The starting design was a nanobody directed at a CHC2-type zinc finger domain-containing protein. Every effect described here came from scoring the interface of a computer-predicted structure, and neither the structures nor the outcomes were checked by experiment.

Target sequence: MRAYQFMEHNILVTISEYLNLTKRKKNYFGLCPFHYDKTPSFAVYPDRNMFHCFGCGAEGDSNDFIEKLCLLAWVRLRHTA

Starting nanobody: EVQLVESGGGLVQPGGSLRLSCAASGFTSSIYLMAWFRQAPGKEREGVSGINILLGTTYYADSVKGRFTISSDNAKNTVYLQMNSLRPEDTAVYYCARIDIPGNDGSGIGLRNYWGKGTLVTVSS

Predicted structure:
């Protein structure tokens, strides 16, 4: 098992490259990147290796996060570049 | 310093093929979308195809599905656009783009776009 593959699946390491997160007890919270929100409704659960947004319902593992970001980028830019 | 260098444009007959290349350098982010955009005279620039460099997922505009194929060679930091069955309406300046997502923005996901200078593709008899 390769160390870089472990880092690819580590949700906290992956998401922290893109979002400012605030630790509250064992979990982390920030602003959701997939919908507009002024409230830090985006939760990261390191012990479950997953995220969940209480505002829009987006959830998954680190690969799901990356795929959602890339899809968002493509959708936003394909007609308004 | 960030650089995108396109090549492969030219004049081709309808039904012909071209392969565009884009070599990228100077980037430090590990997750990004590479994409091809095009702009025809009098039209807005539009997305043609994109690829998630990390996971390999590909995206296509409906107008090019089945005719164009995007691929990457990550060892060379290069993406390719294979354009088959070309039509006169594919005539445009084609731009390579890299879309970086700035880390720890705090305000949601900001997108930073880097553009090449473009390569002209003309499809005409």
């Amino acid at each position: 098992m390769r160390a870089y593959q472990f880092m690819e699946h580590n949700i906290l390491v992956t998401i922290s490259e893109y979002l400012n997160l605030t630790k509250r007890k064992k979990n982390y919270f920030g602003l959701c990147p997939f919908h507009y929100d002024k409230t830090p409704s985006f939760a990261v659960y390191p012990d479950r290796n997953m995220f969940h947004c209480f505002g829009c319902g987006a959830e998954g593992d680190s690969n799901d996060f990356i795929e959602k970001l890339c899809l968002l980028a493509w959708v936003r830019l394909r007609h308004t570049a | 310093e960030v650089q995108l260098v396109e090549s492969g444009g030219g004049l081709v007959q309808p039904g012909g093929s071209l392969r565009l290349s884009c070599a990228a350098s100077g980037f430090t982010s590990s997750i990004y979308l590479m994409a091809w955009f095009r702009q025809a005279p009098g039209k807005e620039r539009e997305g043609v195809s994109g690829i998630n460099i990390l996971l390999g997922t590909t995206y296509y505009a409906d107008s090019v599905k089945g005719r164009f194929t995007i691929s990457s060679d990550n060892a060379k930091n290069t993406v390719y656009l294979q354009m088959n069955s070309l039509r006169p309406e594919d005539t445009a300046v084609y731009y390579c783009a890299r879309i970086d997502i700035p880390g720890n923005d705090g305000s949601g996901i900001g997108l930073r776009n880097y553009w090449g200078k473009g390569t002209l593709v003309t499809v005409s008899s």

Numbering runs sequentially along each chain, not by an antibody scheme. The nanobody sat mainly against the target's helical stretch from N63 to L77. Its I31 in CDR1 and L54 and L55 in CDR2 gathered around target I66, while binder L33 and Y59 met target W74. In CDR3, I99, I101, I109 and L111 covered a largely hydrophobic surface including target L69, A73 and L77, and N104 hydrogen-bonded to the backbone around target Y18.

## Round 1: G50M and L55H

These CDR2 edits ranked far lower than the start. Binder G50 had only grazed target W74, whereas methionine lay against C70 and W74. Histidine gave up the leucine's contacts with target N63, I66 and E67 and hydrogen-bonded to Y18 instead. The nanobody moved, and its I31 and L54 left target I66, so the new contacts seem to have come at the expense of the existing hydrophobic fit.

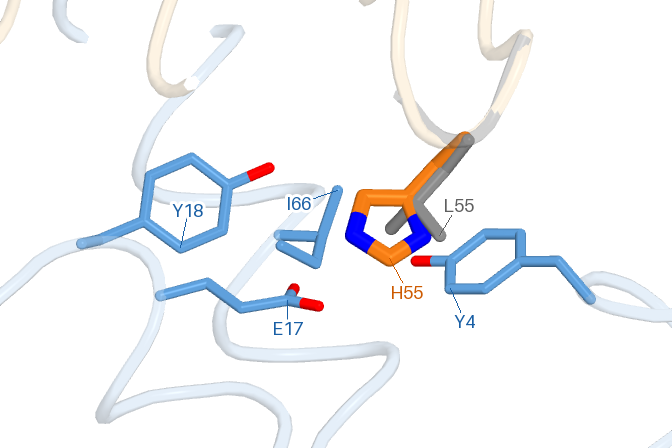
L55H with target Y4, E17, Y18 and I66, the old binder laid onto the new pose; close-ups show old side chains in gray, new ones in orange and target residues in blue. Here and below, any dashes link polar atoms that lie close in one sampled model; the discussion ignores those that don't recur across predictions.

## Round 2: L33K and L55V

Predicted binding was sharply reduced by L33K in CDR1 with L55V in CDR2. The model could not place this variant reliably, so its contacts are unknown. Lysine may have been a poor match for target A73 and W74, where the leucine had rested, and valine may have been too short for the N63, I66 and E67 patch.

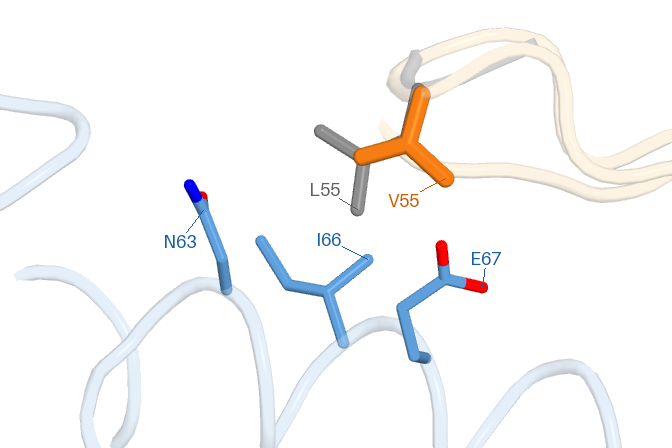
L55V, laid onto the earlier design's pose, with target N63, I66 and E67.

## Round 3: Y32H and L33H

With these CDR1 edits, the nanobody was far less likely to bind, by the model. Again no dependable pose emerged. Binder Y32 had only brushed target C70, so the more likely problem was a polar ring replacing L33 beside target A73 and W74, though neither edit was tested alone.

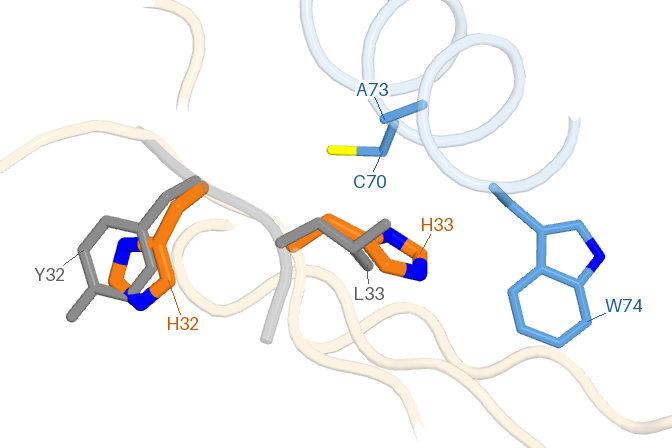
L33H and Y32H with target C70, A73 and W74.

## Round 4: S29P and G103P

This pair was superior by the score and became the running best. Position 29 in CDR1 had no consistent target contact before or after. In CDR3, G103 had skimmed target E17 and Y18, and proline settled against E17. Binder I101 gained a backbone hydrogen bond to target Y18 and contact with A73, while binder N104 lost its bond to target L19. Proline restricts the backbone, so either edit may have steadied its loop.

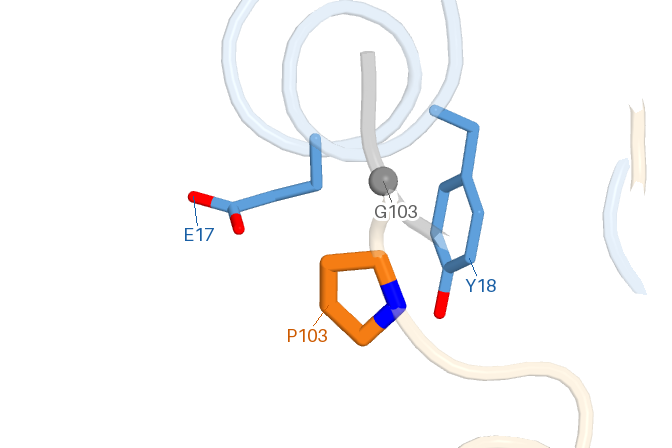
G103P with target E17 and Y18.

## Round 5: Y59R and L111I

Combining Y59R in CDR2 with L111I in CDR3 proved far inferior by the score. Arginine kept the tyrosine's contacts with target L71 and W74 and added a salt bridge to E67. Isoleucine retained target A73 and R76 but lost L77, and binder I101 lost its bond to target Y18. The charge pair apparently could not make up for the altered hydrophobic fit.

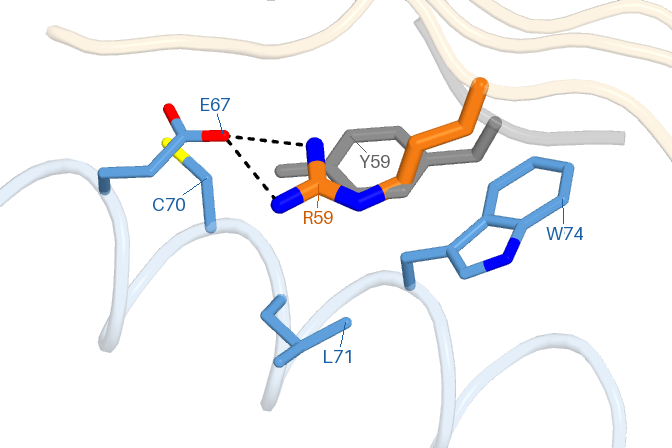
Y59R with target E67, C70, L71 and W74.

## Round 6: S30G and P102I

Predicted binding improved with S30G in CDR1 and P102I in CDR3, and both were carried forward. Serine had made no lasting contact, but the glycine backbone hydrogen-bonded to target Y4. Position 102 stayed at the fringe of target Y18. That tyrosine's hydrogen bond switched from binder I101 to I31, and binder S107 engaged target Y36 and D37. The benefit may have come from changed loop geometry, since the new isoleucine itself hardly met the target.

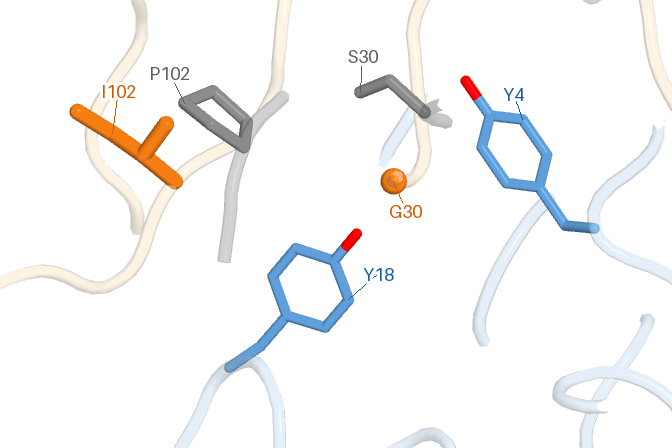
S30G and P102I with target Y4 and Y18.

## Round 7: I31V and L54R

The variant with I31V in CDR1 and L54R in CDR2 ranked lower than the running best. Valine preserved the isoleucine's contacts with target Y18 and I66. Arginine stayed on target I66 but traded A3 and Y4 for a hydrogen bond to H9. Binder L33 also came away from target C70 and A73, suggesting a looser fit along the helix.

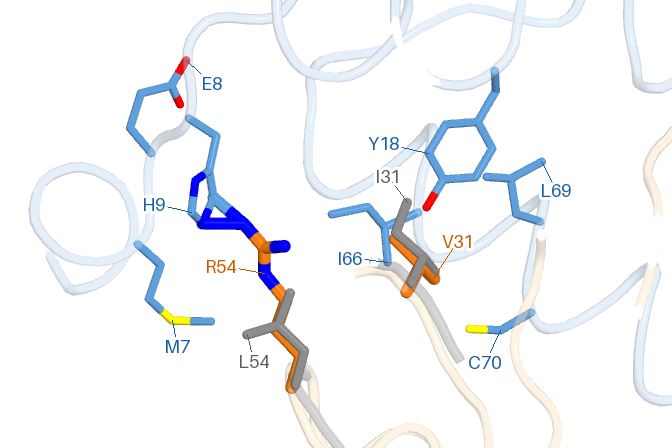
I31V and L54R with target M7, E8, H9, Y18, I66, L69 and C70.

## Round 8: Y59M and I109W

This CDR2 and CDR3 pair was expected to give a weaker binder. Methionine still touched target L71 and W74. Tryptophan kept target P33, L69 and L72 and reached Y18, but the backbone hydrogen bond from position 109 to target R76 disappeared. Binder L33 lost target A73 and W74 too, so the bulky ring may have disturbed the surrounding fit.

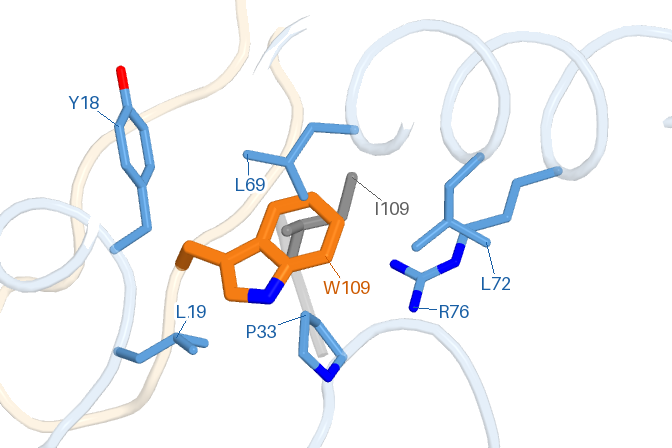
I109W, with the old binder laid onto the new pose, beside target Y18, L19, P33, L69, L72 and R76.

## Round 9: I31L and Y59G

These edits ranked far lower. In CDR1, leucine added target L69 and C70 but dropped the backbone hydrogen bond to Y18. In CDR2, glycine left no side chain to cover target L71 and W74, and binder L33 also lost W74. Removing the aromatic ring was plausibly the larger cost.

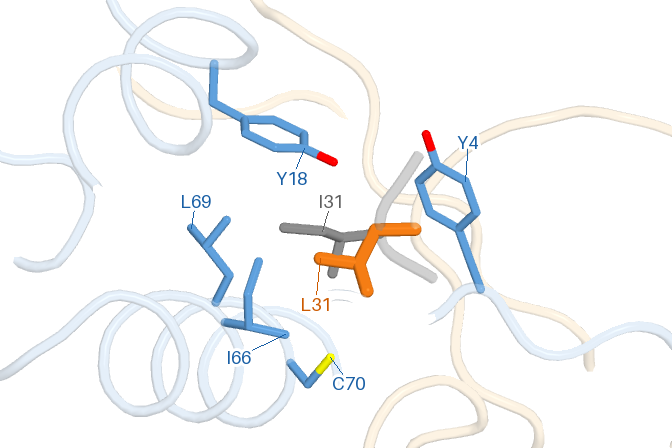
I31L with target Y4, Y18, I66, L69 and C70.

## Round 10: I31T and G106A

Predicted binding was reduced by I31T in CDR1 with G106A in CDR3. Threonine held on to target Y18 and I66 and added a hydrogen bond to Y18. Alanine, like glycine, only grazed target L31, but neighboring binder S107 lost target Y36 and D37. A less hydrophobic position 31 or a less flexible position 106 could have been responsible.

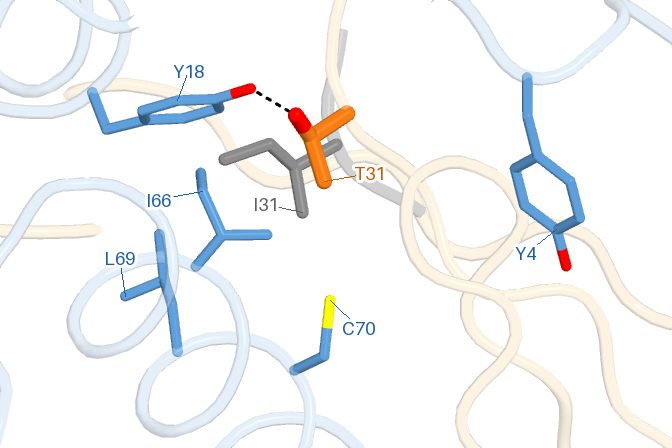
I31T with target Y4, Y18, I66, L69 and C70.

## Round 11: S107G and G110K

With these CDR3 edits the nanobody was expected to be a stronger binder, and it became the running best. Serine had hydrogen-bonded to the backbone of target C32, H35 and D37, whereas glycine only skimmed that loop. Position 110 remained marginal to target R76. The local contacts do not explain the gain. The loops may have settled more favorably, as binder I31 reached target L69, P103 reached target L19, and I101 took back the Y18 hydrogen bond from I31.

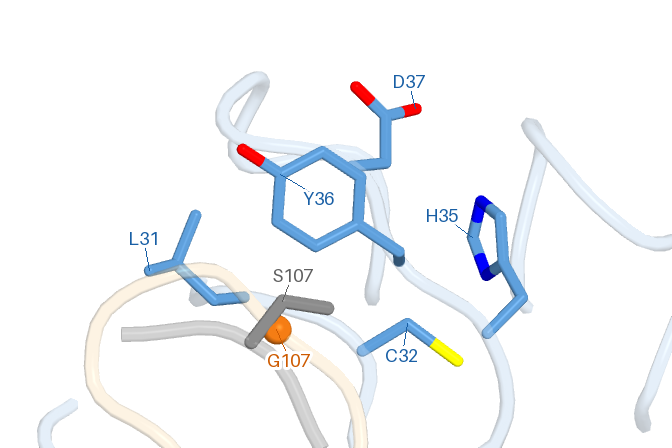
S107G with target L31, C32, H35, Y36 and D37.

## Round 12: D105G and L111D

This CDR3 pair was far inferior by the score. Position 105 was peripheral with either residue. Aspartate at 111 formed a salt bridge with target R76 but gave up the leucine's close contact with A73, R76 and L77. As in round 5, losing target L77 accompanied a large drop, suggesting that this site needed nonpolar coverage more than a complementary charge.

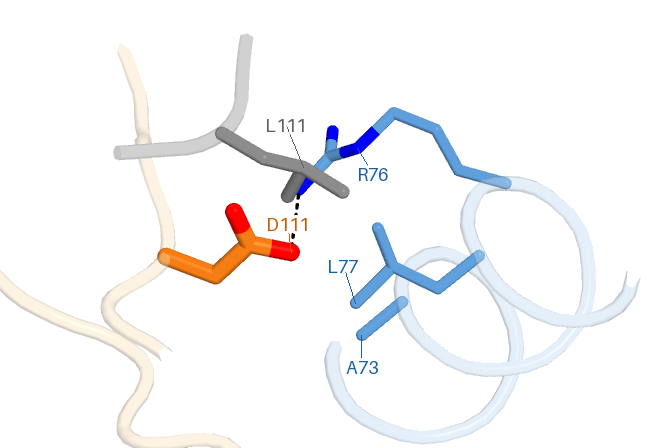
L111D with target A73, R76 and L77.

## Round 13: Y59R and I101N

By the model, these edits made binding much less likely. Arginine in CDR2 again paired with target E67, but lost the tyrosine's contact with C70. Asparagine in CDR3 kept target L69 while losing C70, A73 and the backbone bond to Y18, probably because a polar amide suited that nonpolar patch poorly. Binder G106 and G108 also lost backbone bonds to target D37 and C32.

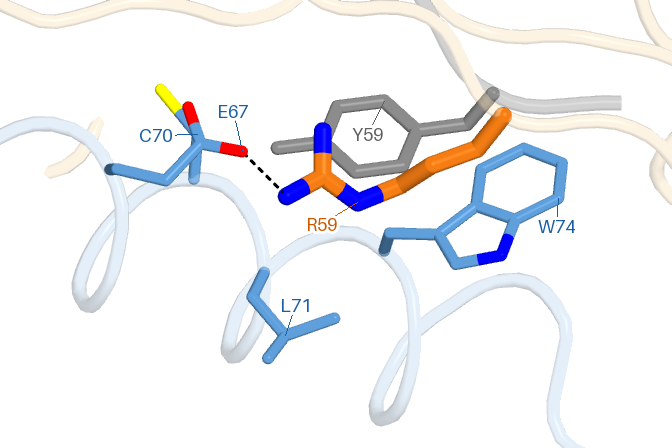
Y59R with target E67, C70, L71 and W74.

## Round 14: I31V and M34D

These CDR1 edits ranked lower. Valine kept target I66 but lost Y18 and L69, and the nanobody sat differently. Neither residue at 34 engaged the target consistently. That position usually points into a nanobody's core, so a charge there may have distorted the loop.

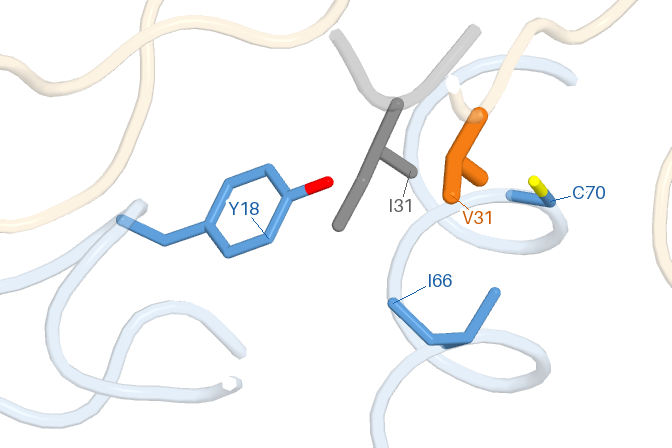
I31V, with the old binder laid onto the new pose, beside target Y18, I66 and C70.

## Round 15: I31Y and N52F

Introducing these aromatics in CDR1 and CDR2 reduced predicted binding. Tyrosine kept the isoleucine's partners, target Y18, I66 and L69, and phenylalanine added I66 to the asparagine's contact with C70. However, binder L54 lost target I66 and L55 lost target N63, as though the rings had crowded them out.

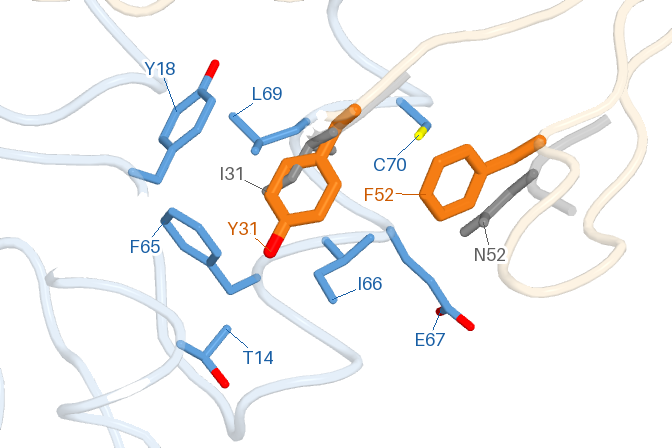
I31Y and N52F with target T14, Y18, F65, I66, E67, L69 and C70.

## Round 16: G106L and I109G

A much weaker binder was expected from this CDR3 pair. Leucine at 106 lost the glycine's backbone hydrogen bond to target D37. Glycine at 109 kept the backbone bond to target R76 but no longer filled the space by P33 and L72. The binder repositioned, plausibly because CDR3 had lost both a hydrophobic anchor and part of its backbone pairing.

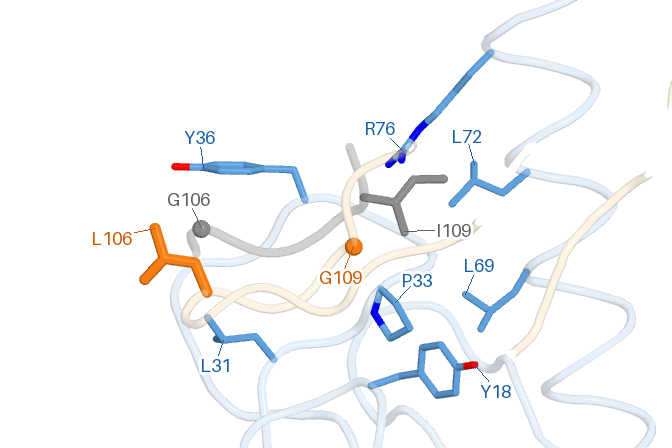
I109G and G106L with target Y18, L31, P33, Y36, L69, L72 and R76.

## Round 17: L55M and P103V

The design with L55M in CDR2 and P103V in CDR3 ranked far lower. Methionine kept target N63 and E67 but missed I66. Valine added target P33 and L69 to the proline's Y18 and L19, yet binder I101 and G106 lost their backbone bonds to target Y18 and D37. Loop shape may have mattered more than the added contact.

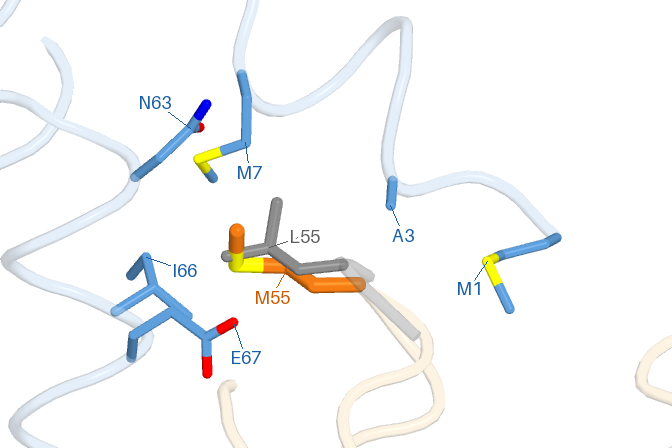
L55M with target M1, A3, M7, N63, I66 and E67.

## Round 18: P103L and G106L

These CDR3 leucines were inferior by the score. Position 103 still lay against target Y18 and L19, but position 106 lost its bond to target D37, and binder I101 lost its bond to target Y18. Proline and glycine may have supported a backbone shape that leucine did not.

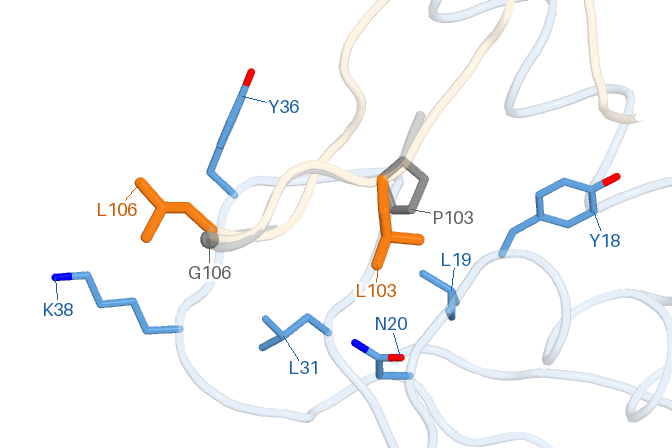
P103L and G106L with target Y18, L19, N20, L31, Y36 and K38.

## The overall best design

The round 11 design was best overall, carrying S29P, S30G, P102I, G103P, S107G and G110K. It ranked far higher than the start, and its interface was predicted with confidence.

Final nanobody: EVQLVESGGGLVQPGGSLRLSCAASGFTPGIYLMAWFRQAPGKEREGVSGINILLGTTYYADSVKGRFTISSDNAKNTVYLQMNSLRPEDTAVYYCARIDIIPNDGGGIKLRNYWGKGTLVTVSS

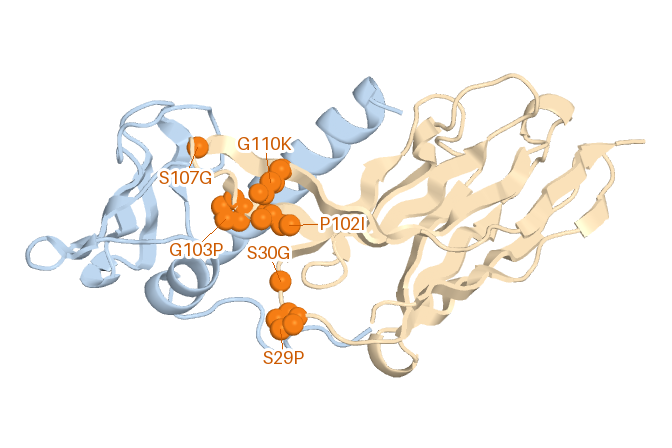
The whole final complex, with the target in pale blue, the binder in pale orange and side chains that differ from the start as orange spheres.

## What this target wants

Edits came in pairs, so preferences at single positions are inferences. The predictions favored medium-sized aliphatic side chains along the target helix: binder I31, L54 and L55 around target I66, L33 against C70 and W74, I101 against L69 and A73, I109 by P33 and L72, and L111 reaching L77. They also favored an aromatic ring at binder position 59, over target L71 and W74.

Around that core, the predictions favored a CDR3 with proline at 103, beside target Y18 and L19, and glycines from 106 to 108. In that arrangement, the backbone of binder I101 bonded to target Y18, G106 to D37, G108 to C32 and H35, and I109 to R76. Every gain came from editing loop positions while leaving the hydrophobic anchors intact.

The predictions disfavored variants that made those anchors polar or charged, even when a salt bridge to target E67 or R76 formed. Variants that shrank the anchors, added bulk at binder positions 31, 50, 52 or 109, or gave position 106 a side chain also ranked lower.